# Substitutions in a minibinder against an anti-sigma factor antagonist

The target was an anti-sigma factor antagonist from Pseudonocardiaceae.

Target sequence: MTDGNEPPTTRISDSPGSSTVHVELVSNDEGRITLCGEIDHGVAPQLDDALDQLLAEGADRLVVDFQRLSFFDSACISALVRAHARVTERGGTVKLVNVDQYAHRVLQISGLLPLFDIEPET

Starting binder sequence: HKTMEEKLQDVREFLEEQNPKQRQHLLRMKENLAENLKKDGAPKSMIEYAEIIVKNMKIDIKEINANQ

Backbone model:
């Protein structure tokens, strides 16, 4: 995608709310990744990219925020496992916050709860 | 602290809470997860566990669907 696009791009405007991954360095050592909307095969690579960015900036504590997550599949779960592997390889930790009951059960039956510090939805 | 039998029972109980379409969706999700873990080179024990779960879910889903 070229970055020289000064005039607004006009496409058909029927664009439902986009699914995306937001990234933010919260402190020198802590990064936050917020999962927004539906995180499927098409969107899950953005989680990998967000982690690349945070690790390059020196974060070693990762917080993944589920508050805005409306749907996820195996691609999202796989990305979380990859994130755990990459973060713990550097001696860091992964915390999942705002995890609702359904997501918690899916992680439980996948055998993945021990990988993460899980903070339930308040 | 959970044994494998206890973990498999947890899976079965979750499946019993779902309808048949949801059971198939969960099975597909678990099949894809097992495949992805293998592609990503996850630890062998994690892959083996995922494969055990898929195998048992297939059996459980057939049995649960037959009883409803």
């Amino acid at each position: 995608m070229t970055d020289g696009n000064e005039p607004p791009t006009t496409r058909i405007s029927d664009s439902p709310g986009s699914s995306t991954v937001h990234v933010e360095l919260v402190s020198n050592d802590e990064g936050r990744i917020t999962l927004c909307g539906e995180i499927d095969h098409g969107v899950a690579p953005q989680l990998d990219d967000a982690l690349d960015q945070l690790l390059a900036e020196g974060a070693d504590r990762l917080v993944v925020d589920f508050q805005r997550l409306s749907f996820f599949d195996s691609a999202c779960i796989s990305a979380l496992v990859r994130a755990h592997a990459r973060v713990t390889e550097r001696g860091g930790t992964v915390k999942l916050v705002n995890v609702d009951q359904y997501a918690h059960r899916v992680l439980q039956i996948s055998g993945l709860l021990p990988l993460f510090d899980i903070e339930p939805e308040t | 602290h959970k044994t494998m039998e206890e973990k498999l029972q947890d899976v079965r109980e979750f499946l019993e809470e779902q309808n048949p379409k949801q059971r198939q969706h969960l099975l597909r999700m678990k099949e894809n997860l097992a495949e992805n873990l293998k592609k990503d080179g996850a630890p062998k024990s994690m892959i083996e566990y995922a494969e055990i779960i898929v195998k048992n879910m297939k059996i459980d889903i057939k049995e649960i669907n037959a009883n409803q």

All structures were predicted, and effects on binding were computed from the modelled interfaces rather than measured.

## The hydrophobic face and its charged borders

Round 1 introduced p.Asn32Asp+p.Leu37Phe into the binder's second helix, where Asn32 had grazed target Ser74 and Leu37 had rested against target Val81. The pair made for a better predicted binder and became the incumbent. Phe37 kept the contact with target Val81 and also reached Leu112, while binder Leu33 settled against target Ser74 and Asp32 remained peripheral. The larger ring may have covered more hydrophobic surface, although the substitutions were not tested separately.

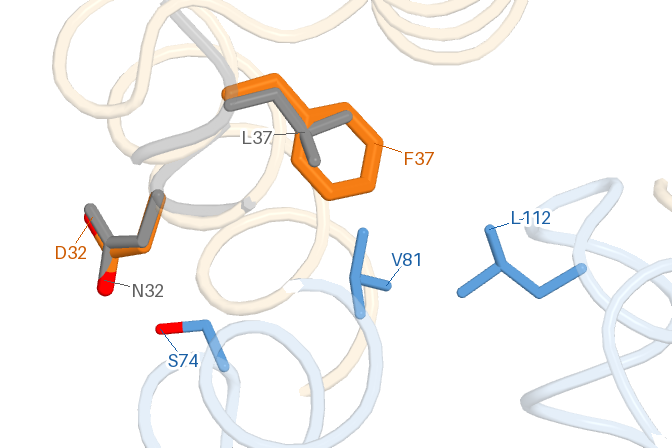
The sites of p.Asn32Asp+p.Leu37Phe, with old side chains in gray, new ones in orange, and target Ser74, Val81 and Leu112 in blue. Throughout, dashed lines are the polar contacts of just the one model drawn; the discussion ignores those that don't recur across predictions.

Round 2 tested p.Lys2Ile+p.Glu17Arg+p.Met29Arg+p.Asn36Asp. Lys2 had brushed target Gln108, Glu17 had formed a salt bridge with target Arg105, Met29 had lain against target Asp73 and Ser74, and Asn36 had hydrogen-bonded to target Ser78. The set severely impaired predicted binding. The variant could not be placed reliably on the target. Repulsion between Arg17 and target Arg105 was one plausible contributor.

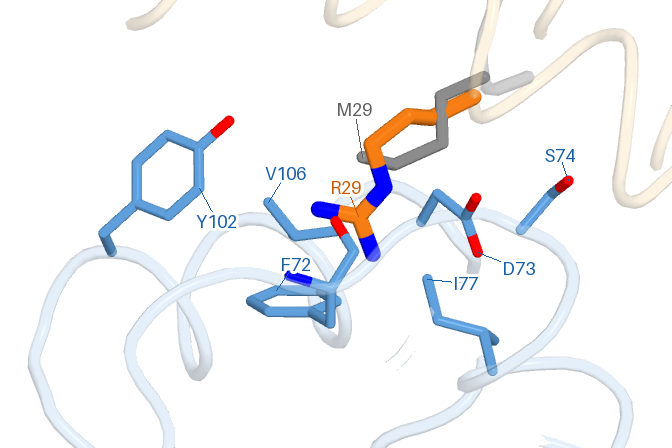
The p.Met29Arg site, with the variant laid onto the earlier pose, beside target Phe72, Asp73, Ser74 and Ile77.

Round 3 combined p.Phe14Asp+p.Gln18Met+p.Lys30Asn+p.Asp32Met. Phe14, in the first helix, had nestled among target Tyr102, Arg105, Val106 and Ile109, and Lys30 had hydrogen-bonded to target Ser110 and the Ile109 backbone. Gln18 and Asp32 had skimmed target Tyr102 and Ser74, respectively. With these substitutions, modelled binding appeared greatly diminished. Asp14 retained only target Arg105, Asn30 kept only the bond to target Ser110, and neither methionine made a firm contact. Placing a charge in a largely hydrophobic patch probably contributed.

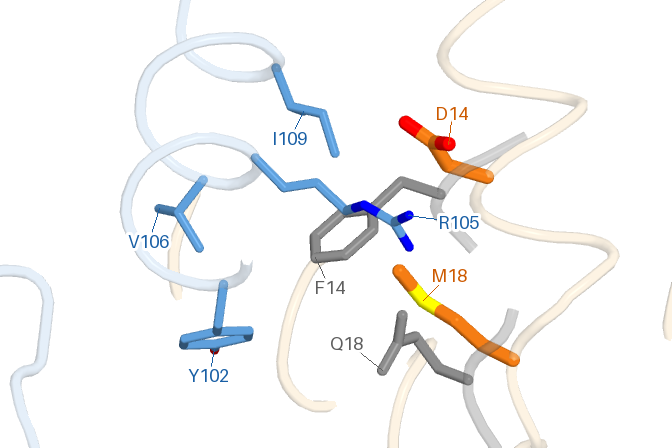
The sites of p.Phe14Asp+p.Gln18Met with target Tyr102, Arg105, Val106 and Ile109.

Round 4 examined p.Glu13His+p.Lys30Gly. Glu13 had sat at the edge of target Arg105, whereas Lys30 had both leaned on and bonded to target Ile109 and Ser110. The pair made for an essentially unchanged binder in the predictions and was not retained. His13 stayed marginal and Gly30 lost the lysine's contacts, suggesting that those hydrogen bonds brought little net benefit.

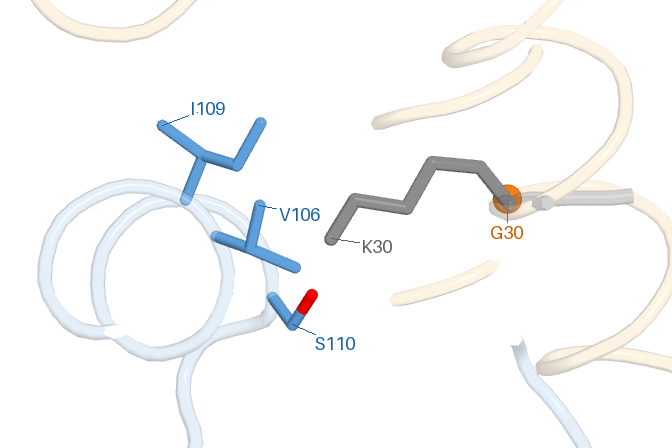
The p.Lys30Gly site with target Val106, Ile109 and Ser110.

Round 5 used p.Phe37Ile alone, replacing the ring that spanned target Val81 and Leu112. In this binder, the substitution sharply impaired predicted binding. Ile37 only grazed target Val81, and binder Leu33 lost its contact with target Ser74. Isoleucine branches close to the backbone and may have fitted this helical site poorly.

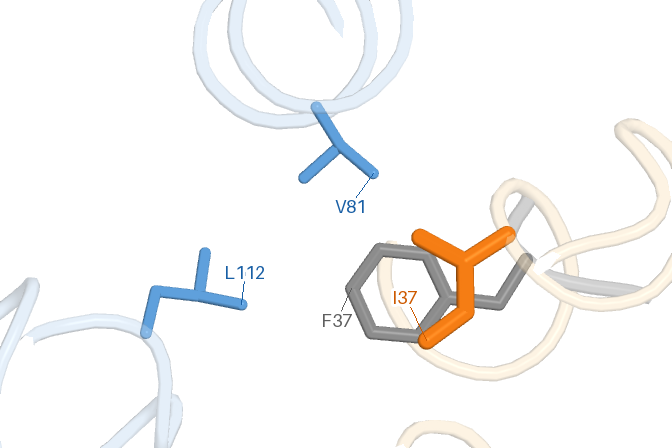
The p.Phe37Ile site with target Val81 and Leu112.

Round 6 applied p.Glu17Gln+p.Asp40Ala to the acidic residues paired with target Arg105 and Arg82, respectively. In their presence, computed binding appeared much weaker. Both salt bridges disappeared: Gln17 scarcely reached its arginine, and Ala40 had no stable partner. Binder Met29 gained contacts with target Phe72 and Ile77, but these apparently could not replace the charge pairing. The cost of each bridge was not resolved.

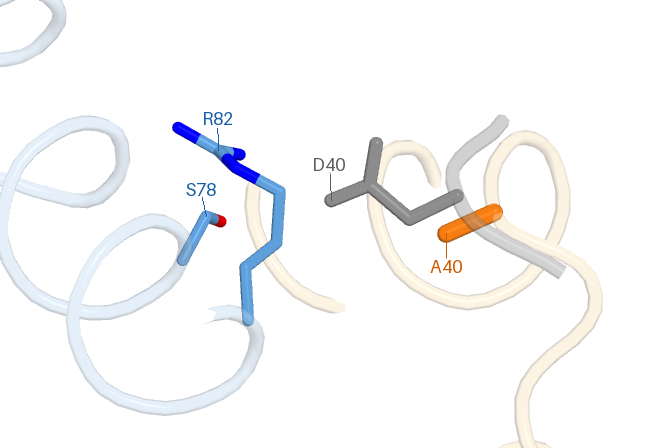
The p.Asp40Ala site with target Ser78 and Arg82.

## The second helix and its neighbours

Round 7 made p.Leu26Val, at a residue that had lightly touched target Tyr102 and Val106. This made for a worse predicted binder. Val26 skimmed target Tyr102 and Ile109, while binder Phe14 lost target Val106 and binder Asp10 lost its hydrogen bond to target Gln108. Leucine may therefore have helped position the first helix despite its own sparse contacts.

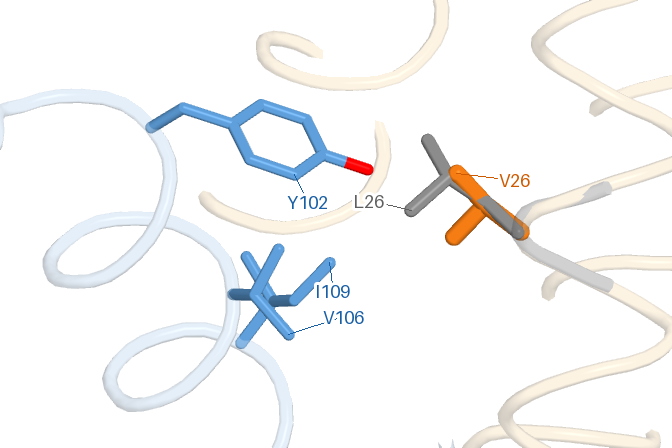
The p.Leu26Val site with target Tyr102, Val106 and Ile109.

Round 8 introduced p.Val11Met+p.Leu26Tyr+p.Met29Leu+p.Tyr49Thr. On the target, Val11 had contacted Ile109, Leu26 had bordered Tyr102 and Val106, Met29 had met Asp73 and Ser74, and third-helix Tyr49 had covered Ser110 and Gly111. The combination strongly impaired modelled binding. Met11 and Tyr26 both met target Ile109 and Leu29 kept target Ser74, but Thr49 made no lasting contact and binder Phe14 lost target Tyr102 and Val106. Crowding by Tyr26 and removal of the ring at position 49 were both possible causes.

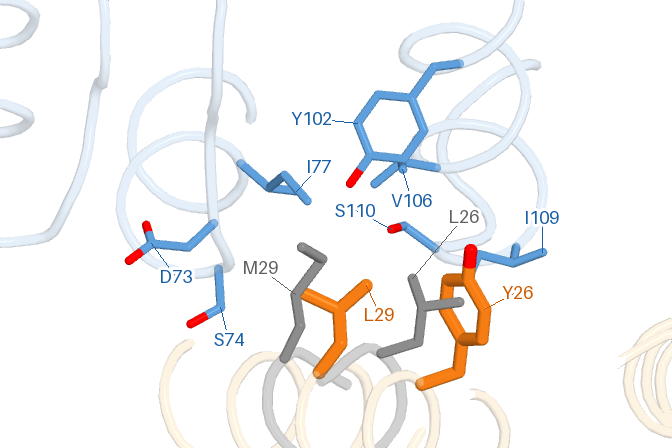
The sites of p.Leu26Tyr+p.Met29Leu with target Asp73, Ser74, Tyr102, Val106 and Ile109.

Round 9 tested p.Glu17Leu+p.Asn36Ser+p.Phe37Ile+p.Asp40Thr. Glu17 and Asp40 had paired with the target arginines, Asn36 had bonded to target Ser78, and Phe37 had covered target Val81 and Leu112. With this set, predicted binding appeared drastically reduced. No dependable bound arrangement emerged, so new contacts could not be assigned. The result was consistent with rounds 5 and 6, since the variant carried Ile37 and lacked both acids.

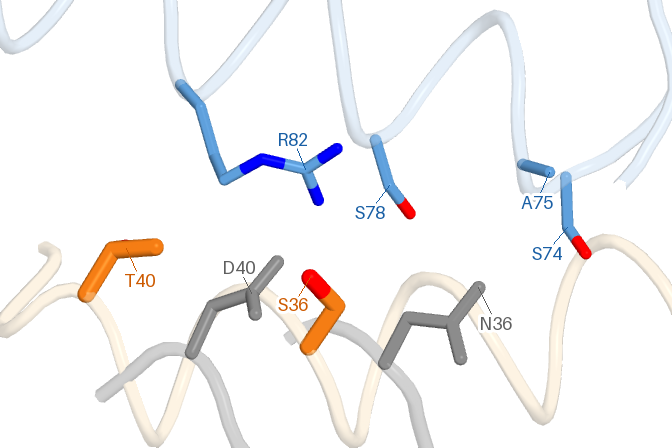
The sites of p.Asn36Ser+p.Asp40Thr with target Ser74, Ala75, Ser78 and Arg82.

Round 10 examined p.Lys30Met, replacing the lysine bonded to target Ile109 and Ser110. It made for a better predicted binder, which became the incumbent. Met30 lay against target Ser110 without either hydrogen bond. Methionine plausibly preserved useful packing while avoiding the cost of partly burying a charge. Glycine would have removed both that cost and the packing, which fitted the neutral result of round 4.

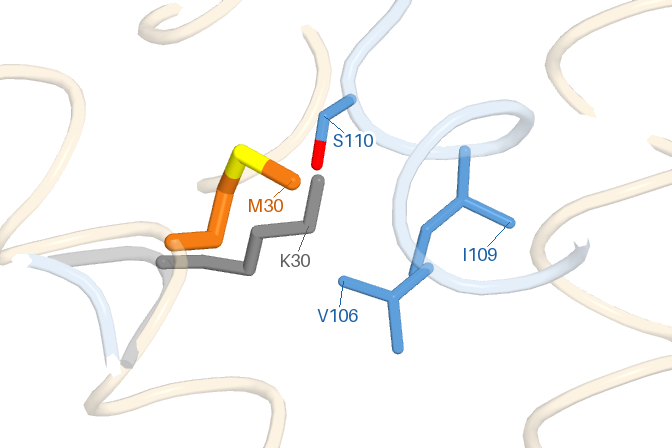
The p.Lys30Met site with target Val106, Ile109 and Ser110.

Round 11 combined p.Glu5Ala+p.His25Phe+p.Met29Leu+p.Tyr49Phe. Glu5 had lacked a stable partner, His25 had grazed target Tyr102, and Met29 had contacted target Asp73, Ser74 and Ile77. Tyr49 had covered target Ser110 and Gly111 and bonded to the Ile109 backbone. Together, the substitutions improved predicted binding, and all were carried forward. Phe25 engaged target Pro7, Phe71 and Asp73, Leu29 added target Val106, Phe49 kept its packing without the bond, and Ala5 stayed uninvolved. Broader hydrophobic coverage was a likely explanation, though no single substitution could be credited.

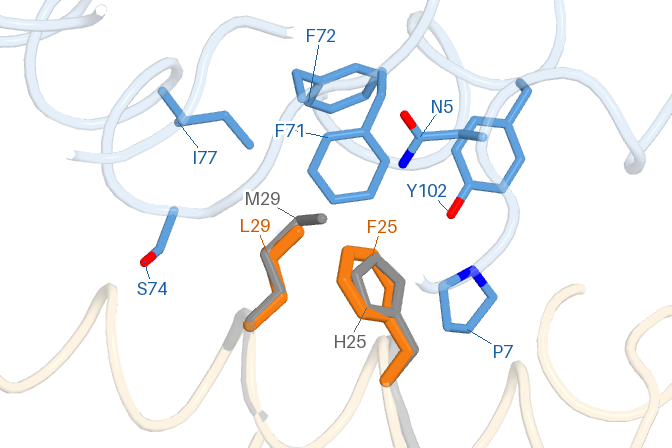
The sites of p.His25Phe+p.Met29Leu, with the old binder laid onto the new pose, beside target Pro7, Phe71, Ser74, Ile77 and Tyr102.

## The target surface from Tyr102 to Leu115

Round 12 applied p.Phe14Tyr+p.Glu17His+p.Gln18Phe+p.Phe49Val. Phe14 had occupied the patch around target Val106, Glu17 had paired with target Arg105, Gln18 had brushed target Tyr102, and Phe49 had covered target Ser110 and Gly111. In their presence, modelled binding appeared greatly diminished. Tyr14 kept only target Arg105 and Ile109, and the other new residues made no persistent contact. Losses of aromatic packing and the salt bridge probably compounded one another.

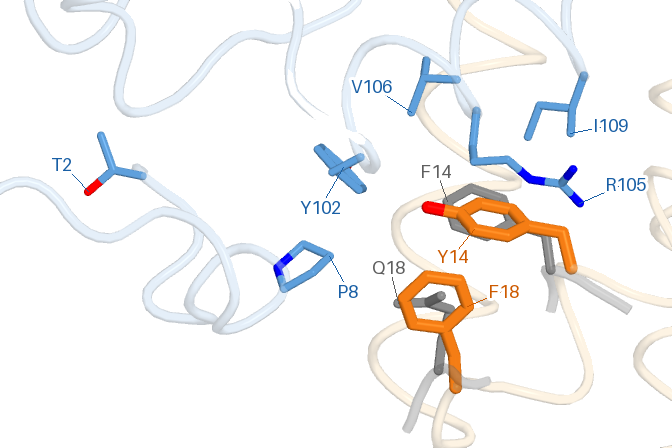
The sites of p.Phe14Tyr+p.Gln18Phe with target Tyr102, Arg105, Val106 and Ile109.

Round 13 tested p.Lys2Ala+p.Met46Gln. Lys2 had skimmed target Gln108, and Met46 had bordered target Val81, Leu112 and Leu115. The pair made for a comparable predicted binder, and the incumbent stayed. Ala2 had no regular partner, while Gln46 still grazed target Val81 and Leu112. Both positions seemed peripheral enough to tolerate the change.

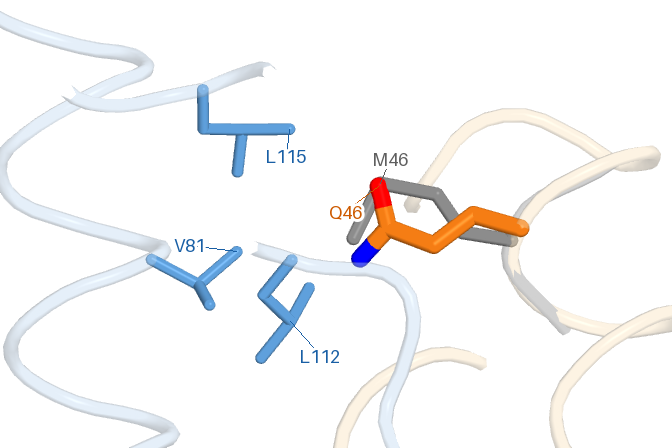
The p.Met46Gln site with target Val81, Leu112 and Leu115.

Round 14 introduced p.Phe14Val+p.Asp32Gln. Phe14 had contacted target Tyr102, Arg105, Val106 and Ile109, and Asp32 had just reached target Ser74. The pair impaired computed binding. Gln32 sat more closely against target Ser74, but Val14 lost target Tyr102 and Val106, and binder Phe25 lost target Asp73. Valine was probably too short to span the patch.

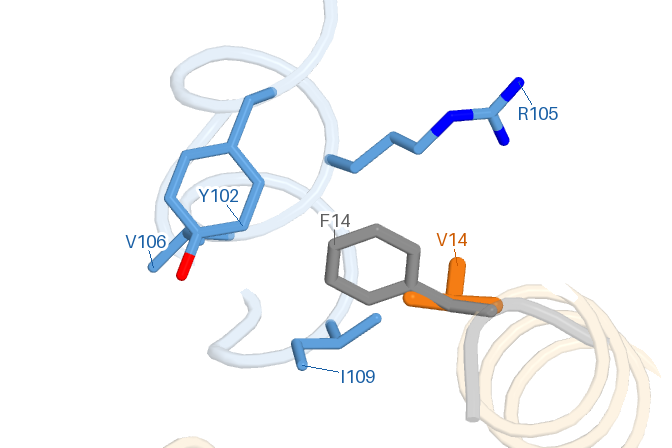
The p.Phe14Val site with target Tyr102, Arg105, Val106 and Ile109.

Round 15 made p.Phe37Gln at the ring lying over target Val81 and Leu112. In its presence, predicted binding appeared largely unaffected, and the incumbent was kept. Gln37 only brushed target Leu112, and binder Leu33 lost target Ser74. Isoleucine had caused similar losses in round 5, so contacts did not explain the different outcomes. Glutamine may have suited the helix better, or the substitutions adopted since then may have reduced dependence on this site.

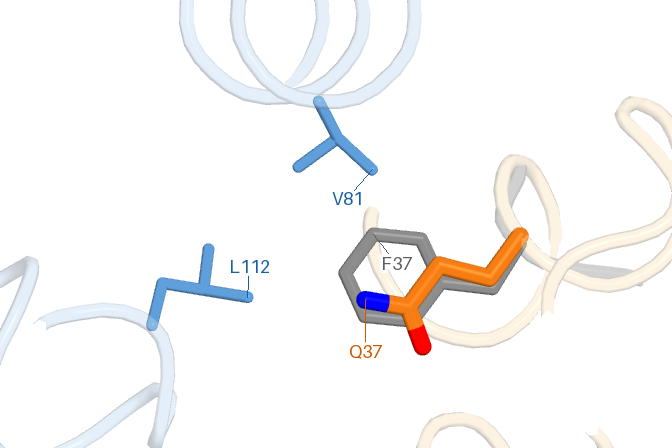
The p.Phe37Gln site with target Val81 and Leu112.

Round 16 isolated p.Phe14Asp, replacing the ring set among target Tyr102, Arg105, Val106 and Ile109. Introduced into this binder, it impaired predicted binding. Asp14 touched target Arg105 and Ile109 without forming a salt bridge, and binder Asp10 lost its bond to target Gln108. A small, charged side chain was probably a poor match for the nonpolar surface.

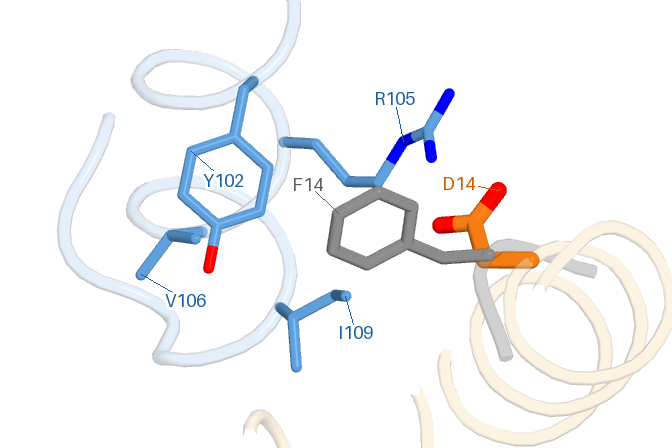
The p.Phe14Asp site with target Tyr102, Arg105, Val106 and Ile109.

Round 17 examined p.His1Ser+p.Phe49Tyr. His1 had made no lasting contact, and Phe49 had rested on target Ser110 and Gly111. The pair made for an about equal binder in the predictions and was not adopted. Ser1 remained free, while Tyr49 kept the packing and restored the hydrogen bond to the target Ile109 backbone. The ring thus seemed to matter more than its hydroxyl group.

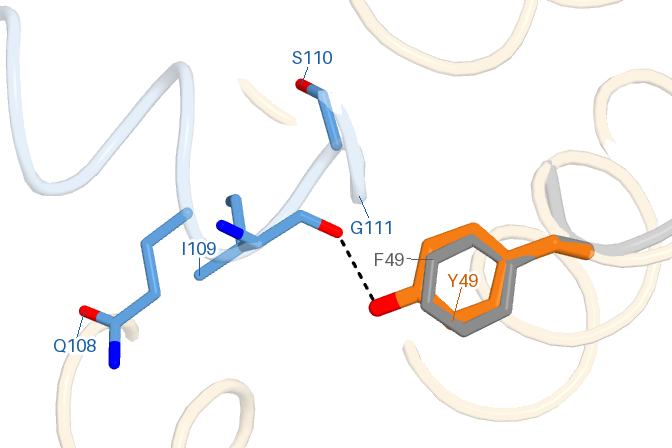
The p.Phe49Tyr site with target Gln108, Ile109, Ser110 and Gly111.

Round 18 combined p.Phe14Leu+p.Asn19Ser+p.Met46Leu+p.Ile53Met. Phe14 had filled the patch around target Val106, Asn19 had lacked a partner, Met46 had bordered target Val81, Leu112 and Leu115, and Ile53 had grazed target Ile109. With these substitutions, modelled binding appeared diminished. Leu46 settled against target Leu112, and contacts at binder positions 19 and 53 were unchanged, but Leu14 lost target Tyr102 and Val106. Hydrophobicity alone apparently did not replace the shape of phenylalanine, although that substitution was not isolated.

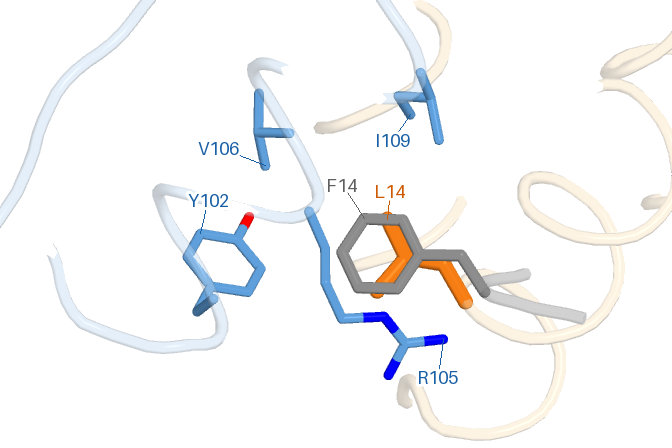
The p.Phe14Leu site with target Tyr102, Arg105, Val106 and Ile109.

## The whole interface

The best design was the incumbent from round 11, which carried p.Glu5Ala+p.His25Phe+p.Met29Leu+p.Lys30Met+p.Asn32Asp+p.Leu37Phe+p.Tyr49Phe. It was predicted to bind far better than the starting design, and its interface was modelled with confidence.

Final binder sequence: HKTMAEKLQDVREFLEEQNPKQRQFLLRLMEDLAENFKKDGAPKSMIEFAEIIVKNMKIDIKEINANQ

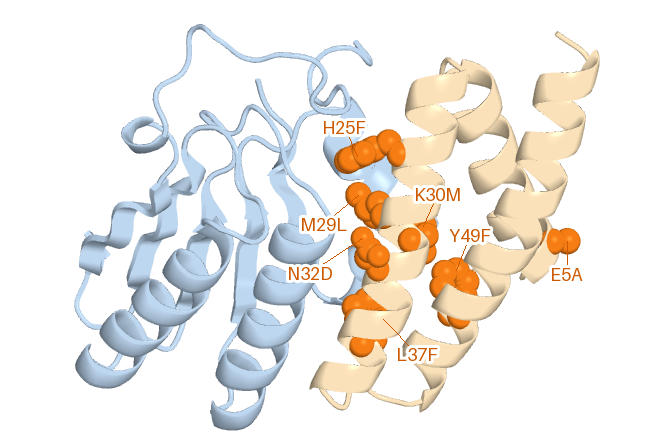
The final complex, with the target in pale blue, the binder in pale orange and side chains that differ from the start as orange spheres.

The predictions favored a hydrophobic centre with polar partners at its borders. Binder Phe14 was the most consistent preference, since every replacement, even tyrosine, lost target Tyr102 and Val106. Along the second helix, the favored set was Phe25 against target Pro7 and Phe71, Leu29 and Leu33 against target Ser74 and Ile77, uncharged Met30 against target Ser110, and Phe37 over target Val81 and Leu112, where glutamine was also tolerated. Position 49 accepted phenylalanine or tyrosine over target Ser110 and Gly111. At the borders, the favored design kept acidic Glu17 and Asp40 opposite target Arg105 and Arg82, with hydrogen bonds from Asp10, Gln22 and Asn36 to target Gln108, Glu6 and Ser78, respectively.

Single substitutions in the binder argued against Asp14, Val26 and Ile37. Combined substitutions argued, less directly, against removing the acids that faced the arginines or shrinking position 49. Around target Ser110, the predictions favored close nonpolar packing and showed no clear benefit from added hydrogen bonds.